# Refining a minibinder against a DUF2188 domain-containing protein

The target is a DUF2188 domain-containing protein from Ruthgordonvirinae, or possibly one domain of it.

Target sequence: MAKRGERRPWKVSYEWSSGIRGKDAYSSREVAEMHADRIRAAGEGREDSDVVVKVEYQPTKPRNPVA

Starting 94-residue minibinder: SKKTVTLTVKDANGNKFTLTFEYDSDDEDDPGNNSTPVTIKNKKGKKLTVFAQLVLADDGTFELRFQHRGKAKIAKFKSSKEASKALQEFIDSQ

The predicted pose of the binder on its target:
């Protein structure tokens, strides 16, 4: 059973010029950055296929927070 | 509950590519992995990267969003088979 938030705090958010947008969650920064790079590559640096991709650490509500 | 949806597309040579989308409907703050770029050579011989996103609706239907360059499509399907067909047609039309 997957745990909420703490397990996948690395968020990859994307917003295409076409209006398609979303957010994916990963447990490691490295995997999140790889996914972000694959999304950026899909835009190919083209003006007509522009995409903004951010990798951010966004912990969600932890089950038992560590003080 | 955790859901996994797979779509299948083929390249110009008939090689199959499986796209896997993961969604946890019980964890709206951690939606899983619902997007996949796919790099593939289509029937016209063009090597392209198509971005695909799967959105799972409350009624169990899929909304597949896909785009290549400045062209985007959003369509709803009742099955992964129908979604795979639509994605394949989009890939081949580029």

All structures and effects on binding here are computed rather than measured, and reflect how a structure prediction model judges the interface.

The starting design rests a sheet and its adjoining loops against the target. Binder F51 lies on a hydrophobic patch of target Y14, W16 and I39, while nearby binder Q53 hydrogen-bonds to target Y14 and the backbone of target R21. Binder residues G32 to S35 run along the target strand from D24 to Y26. At the edges, binder E22 and D30 form salt bridges with target R8, and binder R69 forms one with target E44. This design is the first running best.

Step 1. N33Q ranks far worse than the running best. In its binder loop, N33 hydrogen-bonds to target Y26 and rests against it. Glutamine keeps the amide but reaches one carbon farther, which may not suit the loop as it sits here. The complex is too uncertain to show new contacts, and the change is dropped.

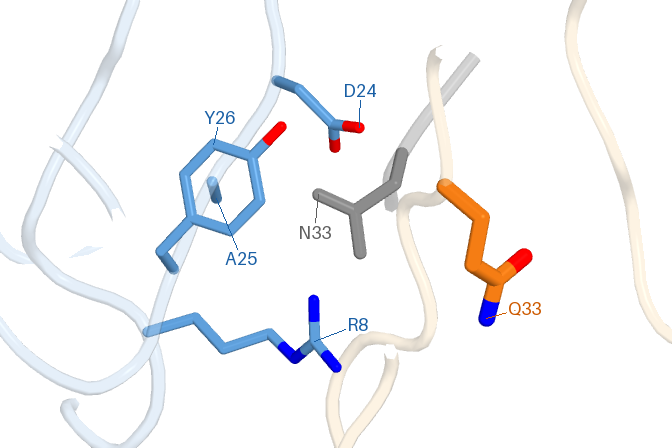
N33Q near target D24, A25 and Y26, with the old side chain gray, the new one orange and target residues blue. In every panel, a dashed line is a polar contact in that particular model; some don't hold up in repeat predictions, and the text doesn't count them.

Step 2. D30E, R65E and A72S have a strongly negative predicted effect and are discarded. Binder loop residue D30 pairs with target R8, while on the binder's strands R65 lies against target I20 and A72 grazes target S18 and I20. An acid beside the nonpolar I20 could be costly, but without a reliable pose the cause stays open.

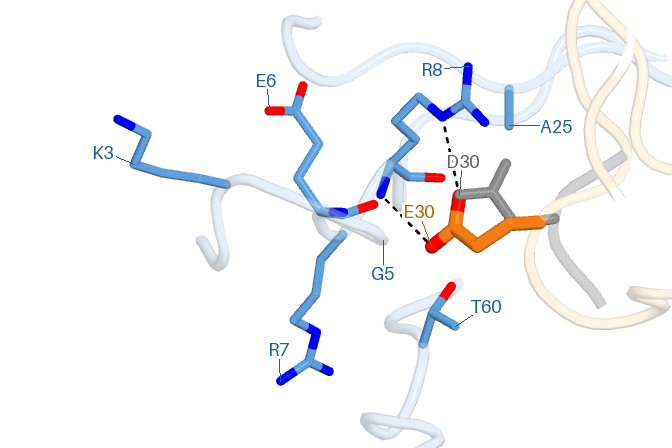
D30E with target R7, R8 and T60.

Step 3. With N34K, Q53E and R65I, the design ranks far worse, so the start stands. The original binder residues make a backbone hydrogen bond to target D24, bond to target Y14 and R21, and cover target I20, respectively. Glutamate lacks glutamine's hydrogen-bond donor, a possible liability, though the new arrangement is unresolved.

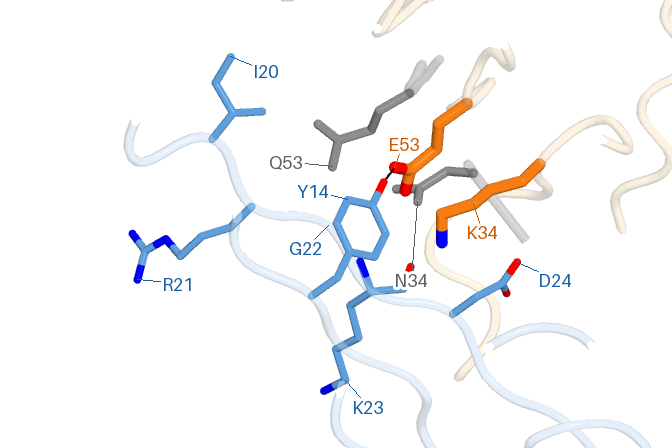
Q53E and N34K with target Y14, R21, K23 and D24.

Step 4. The predicted effect of E22D, R69N and A72G is strongly negative, and none is kept. Aspartate shortens the binder acid that reaches target R8, asparagine removes the loop charge paired with target E44, and glycine may loosen a strand. Any of these could matter, as the binder finds no dependable placement.

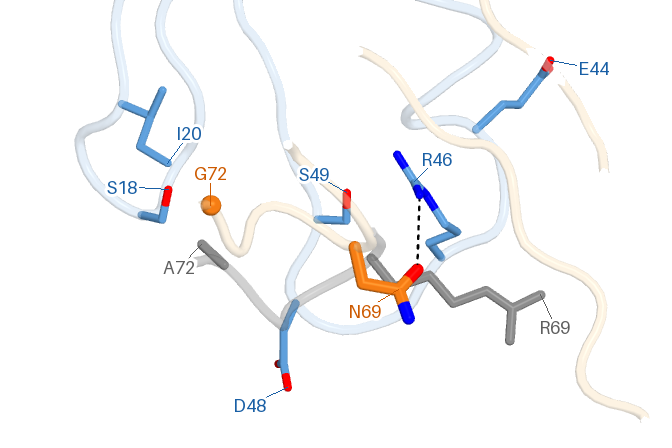
R69N and A72G with target S18, I20, E44 and R46.

Step 5. D30N, F51L and Q67L rank far worse and are set aside. They remove a charge facing target R8, shrink the central aromatic residue, and replace a strand amide lying on target W16 and I20. Leucine may fit the patch less well than F51, but the pose is too doubtful to confirm it.

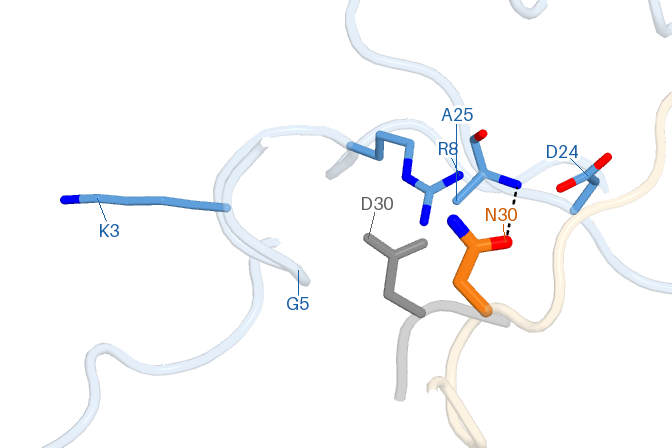
D30N with target R8, D24 and A25.

Step 6. For Q53M, G70A and A72R, the predicted effect is strongly negative, leaving the running best unchanged. Methionine cannot reproduce the hydrogen bonds of binder Q53. Alanine may strain the loop where binder G70 bonds backbone to backbone with target D48, and arginine adds bulk near target I20. No trustworthy complex emerges to separate these possibilities.

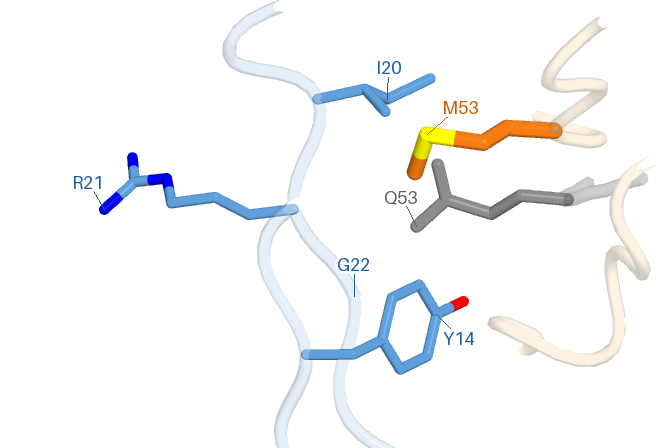
Q53M with target Y14, I20 and R21.

Step 7. P31Y ranks far worse and is not retained. Binder P31 only brushes target K23, so lost contact hardly explains the result. Removing proline may alter the shape of the loop in this design, though the tyrosine cannot be placed with confidence.

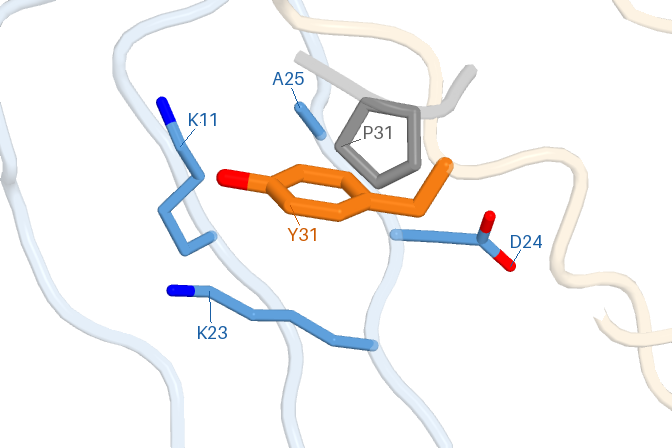
P31Y with target K11 and K23.

Step 8. R65L has a strongly negative predicted effect, so arginine stays. Binder R65 lies against target I20, a seemingly natural partner for leucine, yet the variant has no well-defined pose. Arginine's length or charge may matter beyond that nonpolar contact.

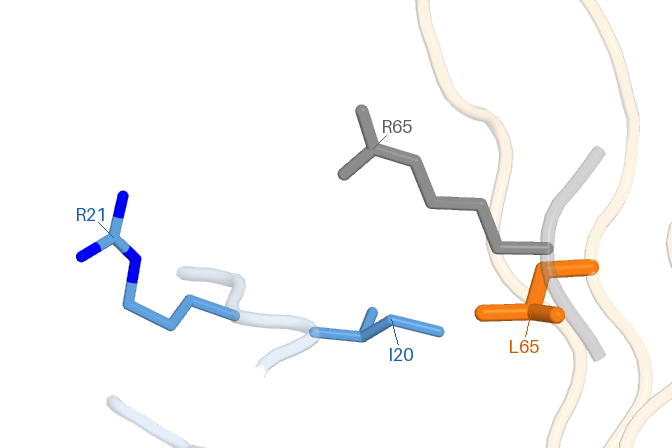
R65L with target I20 and R21.

Step 9. P37V ranks better and becomes the running best. This binder strand position still packs against R38 and I39 of the target helix, and it now makes a backbone hydrogen bond to R38. Valine suits strands and has the backbone NH that proline lacks, which plausibly explains the gain. Binder T49, R69 and I74 also pick up target A41, A42 and I20, respectively. Binder R69 leaves the like-charged target R46, and binder Q67 loses target I20.

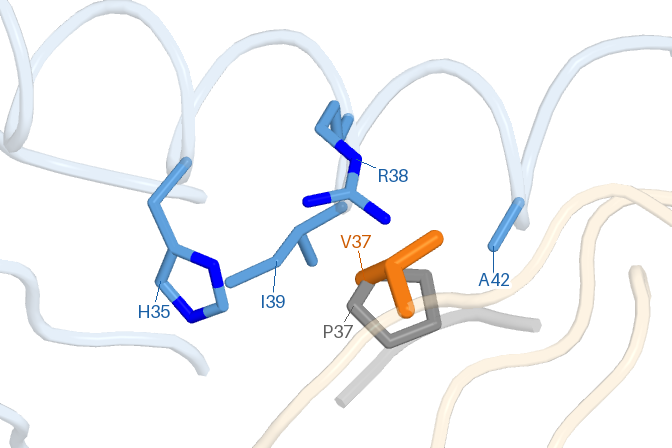
P37V with target H35, R38, I39 and A42.

Step 10. Together, E22R, V37F and Q53T rank far worse and are dropped. Binder R22 has no stable partner on the target. Binder F37 reaches target A42 but loses the backbone bond to R38, and binder T49 comes off the helix, suggesting crowding. The shorter binder T53 still bonds to target Y14 but no longer to target R21.

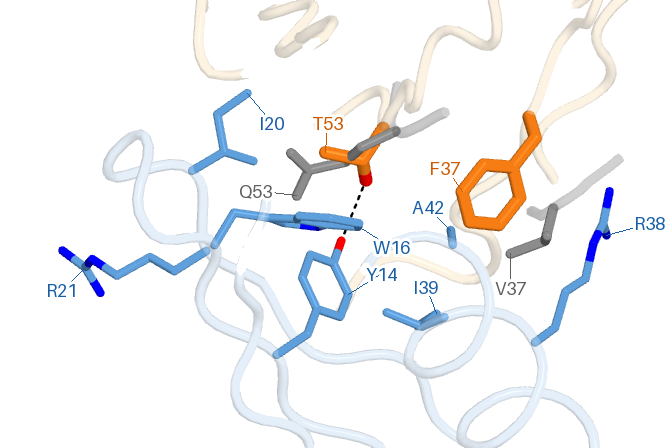
V37F and Q53T with target Y14, R21, R38 and A42.

Step 11. K2N is about neutral in its predicted effect and is not adopted. Neither residue at this position in the binder's first strand makes lasting contact with the target, which fits the result.

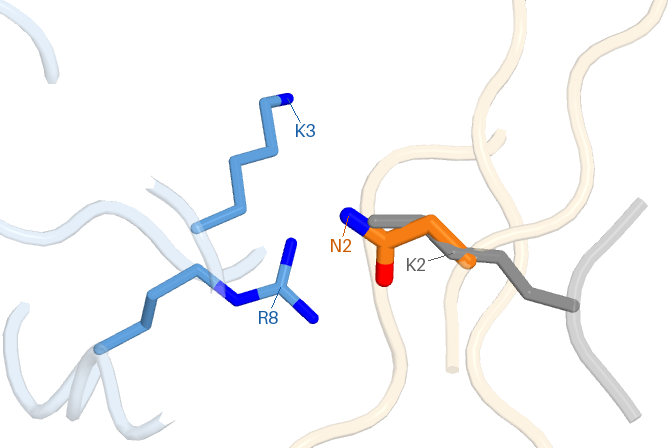
K2N with target K3 and R8, the old binder laid onto the new pose.

Step 12. P31W, Q67T and H68M have a negative predicted effect, and the running best holds. Binder W31 gains packing against target K11 and K23. However, binder T67 keeps target W16 while losing the hydrogen bond to S18, and position 68 gives up a faint contact with target A42. The binder shifts, gaining a bond from its D29 to target T60 but losing backbone bonds to target D24 and A42. These losses may outweigh the new contacts.

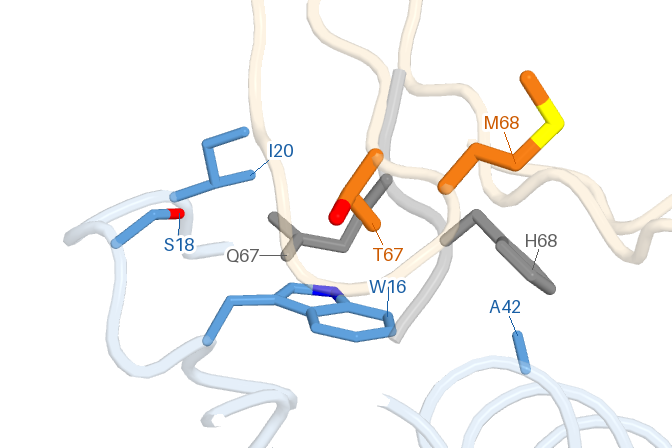
Q67T and H68M with target W16, S18 and A42.

Step 13. With E22R, P31Y and N33Q, the design ranks better, and all three carry forward. Binder Y31 makes a backbone hydrogen bond to target R8 and lies against target K11 and K23, whose long carbon chains suit an aromatic ring. Binder Q33 stays on target Y26 and adds a bond to the backbone of target A25. Binder R22 makes no lasting contact, while the binder's own D24 now forms a salt bridge with target R8.
P31Y and N33Q each rank far worse alone in the starting design, so their value appears to depend on each other, on R22 or on V37.

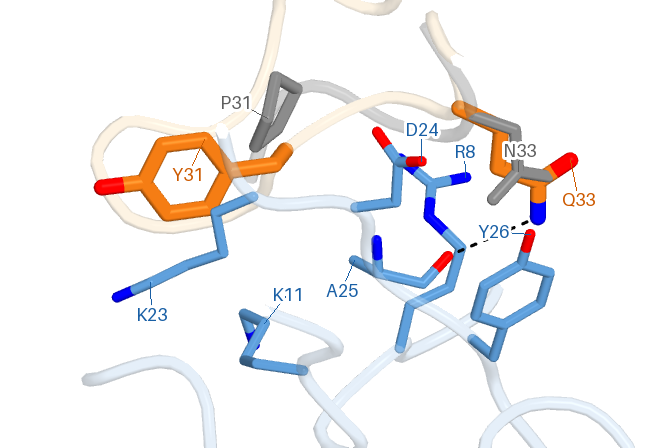
N33Q and P31Y with target R8, K11, K23, A25 and Y26.

Step 14. T36A ranks about the same, so the running best keeps threonine. Either side chain on this binder strand only skims target H35, suggesting that the hydroxyl contributes little.

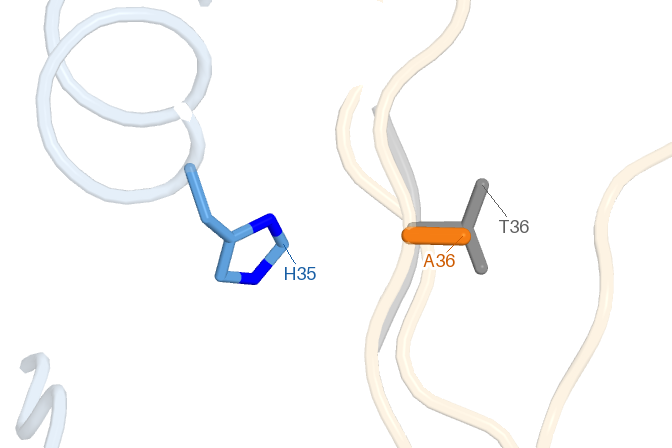
T36A with target H35.

Step 15. The predicted effect of F17L, T36A and Q67N is positive, giving a new running best. Binder L17 sits on a strand with no steady hold on the target, and A36 still skims target H35. The shorter amide of binder N67 preserves both packing on target W16 and the bond to target S18. Elsewhere, binder N34 gains a bond to target Y14, and binder F51 and A72 meet target I20 as binder I74 leaves it. Binder Q53 packs less on target Y14, and binder R69 loses its bond to target A42. Since T36A alone is neutral, the gain probably involves F17L, Q67N or the combination.

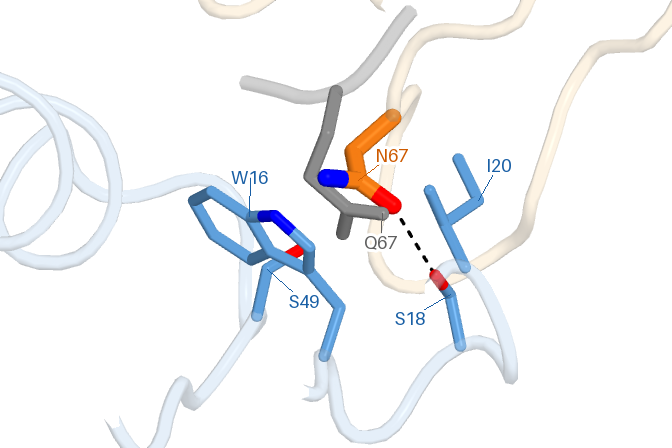
Q67N with target W16, S18 and I20.

Step 16. Q33Y, A36E and Q53D rank far worse and are rejected. Binder E36 gains a salt bridge with target R38, but Y33 loses target A25 and Y26, and its loop neighbors lose their backbone bonds to target R8 and A25. Binder D53 keeps target Y14 but gives up the backbone of target R21, which binder R65 takes over. The new contacts apparently cannot offset the losses.

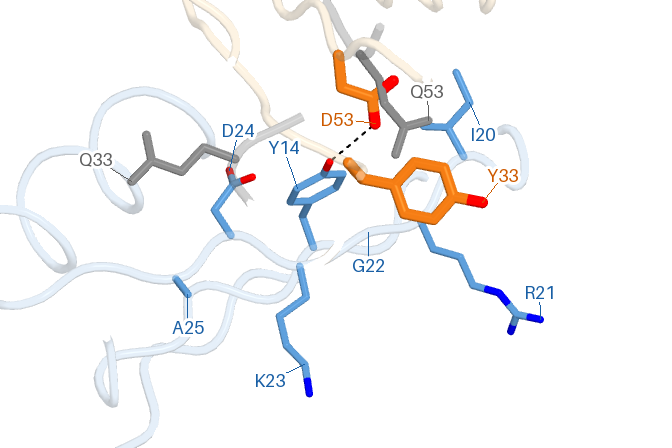
Q53D and Q33Y with target Y14, R21, K23 and A25.

Step 17. A36Q, F51W and R65D have a strongly negative predicted effect and are not kept. Binder Q36 only grazes the target, while W51 and D65 retain their predecessors' partners. The losses lie around them: binder Q53 and N67 lose their bonds to target R21 and S18, and binder A72 leaves target I20. Binder R22 also nears the like-charged target R8. The larger ring or the reversed charge may unsettle the sheet's fit.

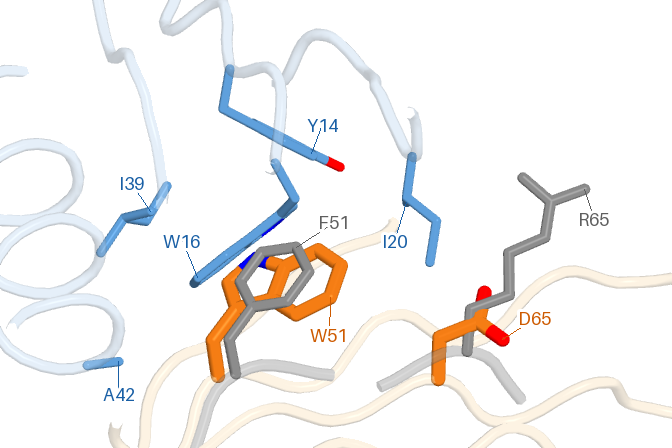
F51W and R65D with target Y14, W16, I20 and I39.

The overall best is the design from step 15, carrying F17L, E22R, P31Y, N33Q, T36A, P37V and Q67N. It ranks far better than the start, and its interface is predicted with confidence.

Final sequence: SKKTVTLTVKDANGNKLTLTFRYDSDDEDDYGQNSAVVTIKNKKGKKLTVFAQLVLADDGTFELRFNHRGKAKIAKFKSSKEASKALQEFIDSQ

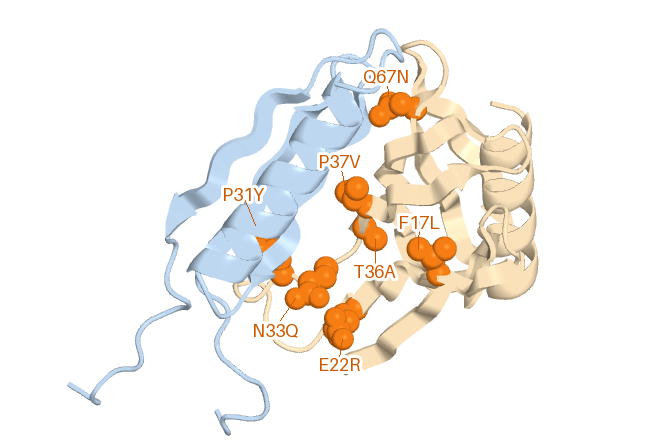
The whole final complex, with the target pale blue, the binder pale orange and side chains that differ from the start as orange spheres.

The predictions favor a binder that covers target Y14, W16, I20 and I39 with phenylalanine at position 51 and surrounds it with hydrogen-bonding amides: Q53 for target Y14 and R21, and asparagine or glutamine at 67 for target S18. They favor arginine at 65 over target I20, and a compact valine at 37 against the target helix. Along the target strand, the preferred binder segment is Y31, G32, Q33, N34 and S35, which combines aromatic packing with backbone hydrogen bonds in a design that also has R22 and V37.

The predictions disfavor leucine at 65, and P31Y or N33Q alone in the starting design. Every set that replaces binder F51, Q53 or R65, or puts a bulky ring at 37, also ranks far worse, although accompanying changes may share the blame.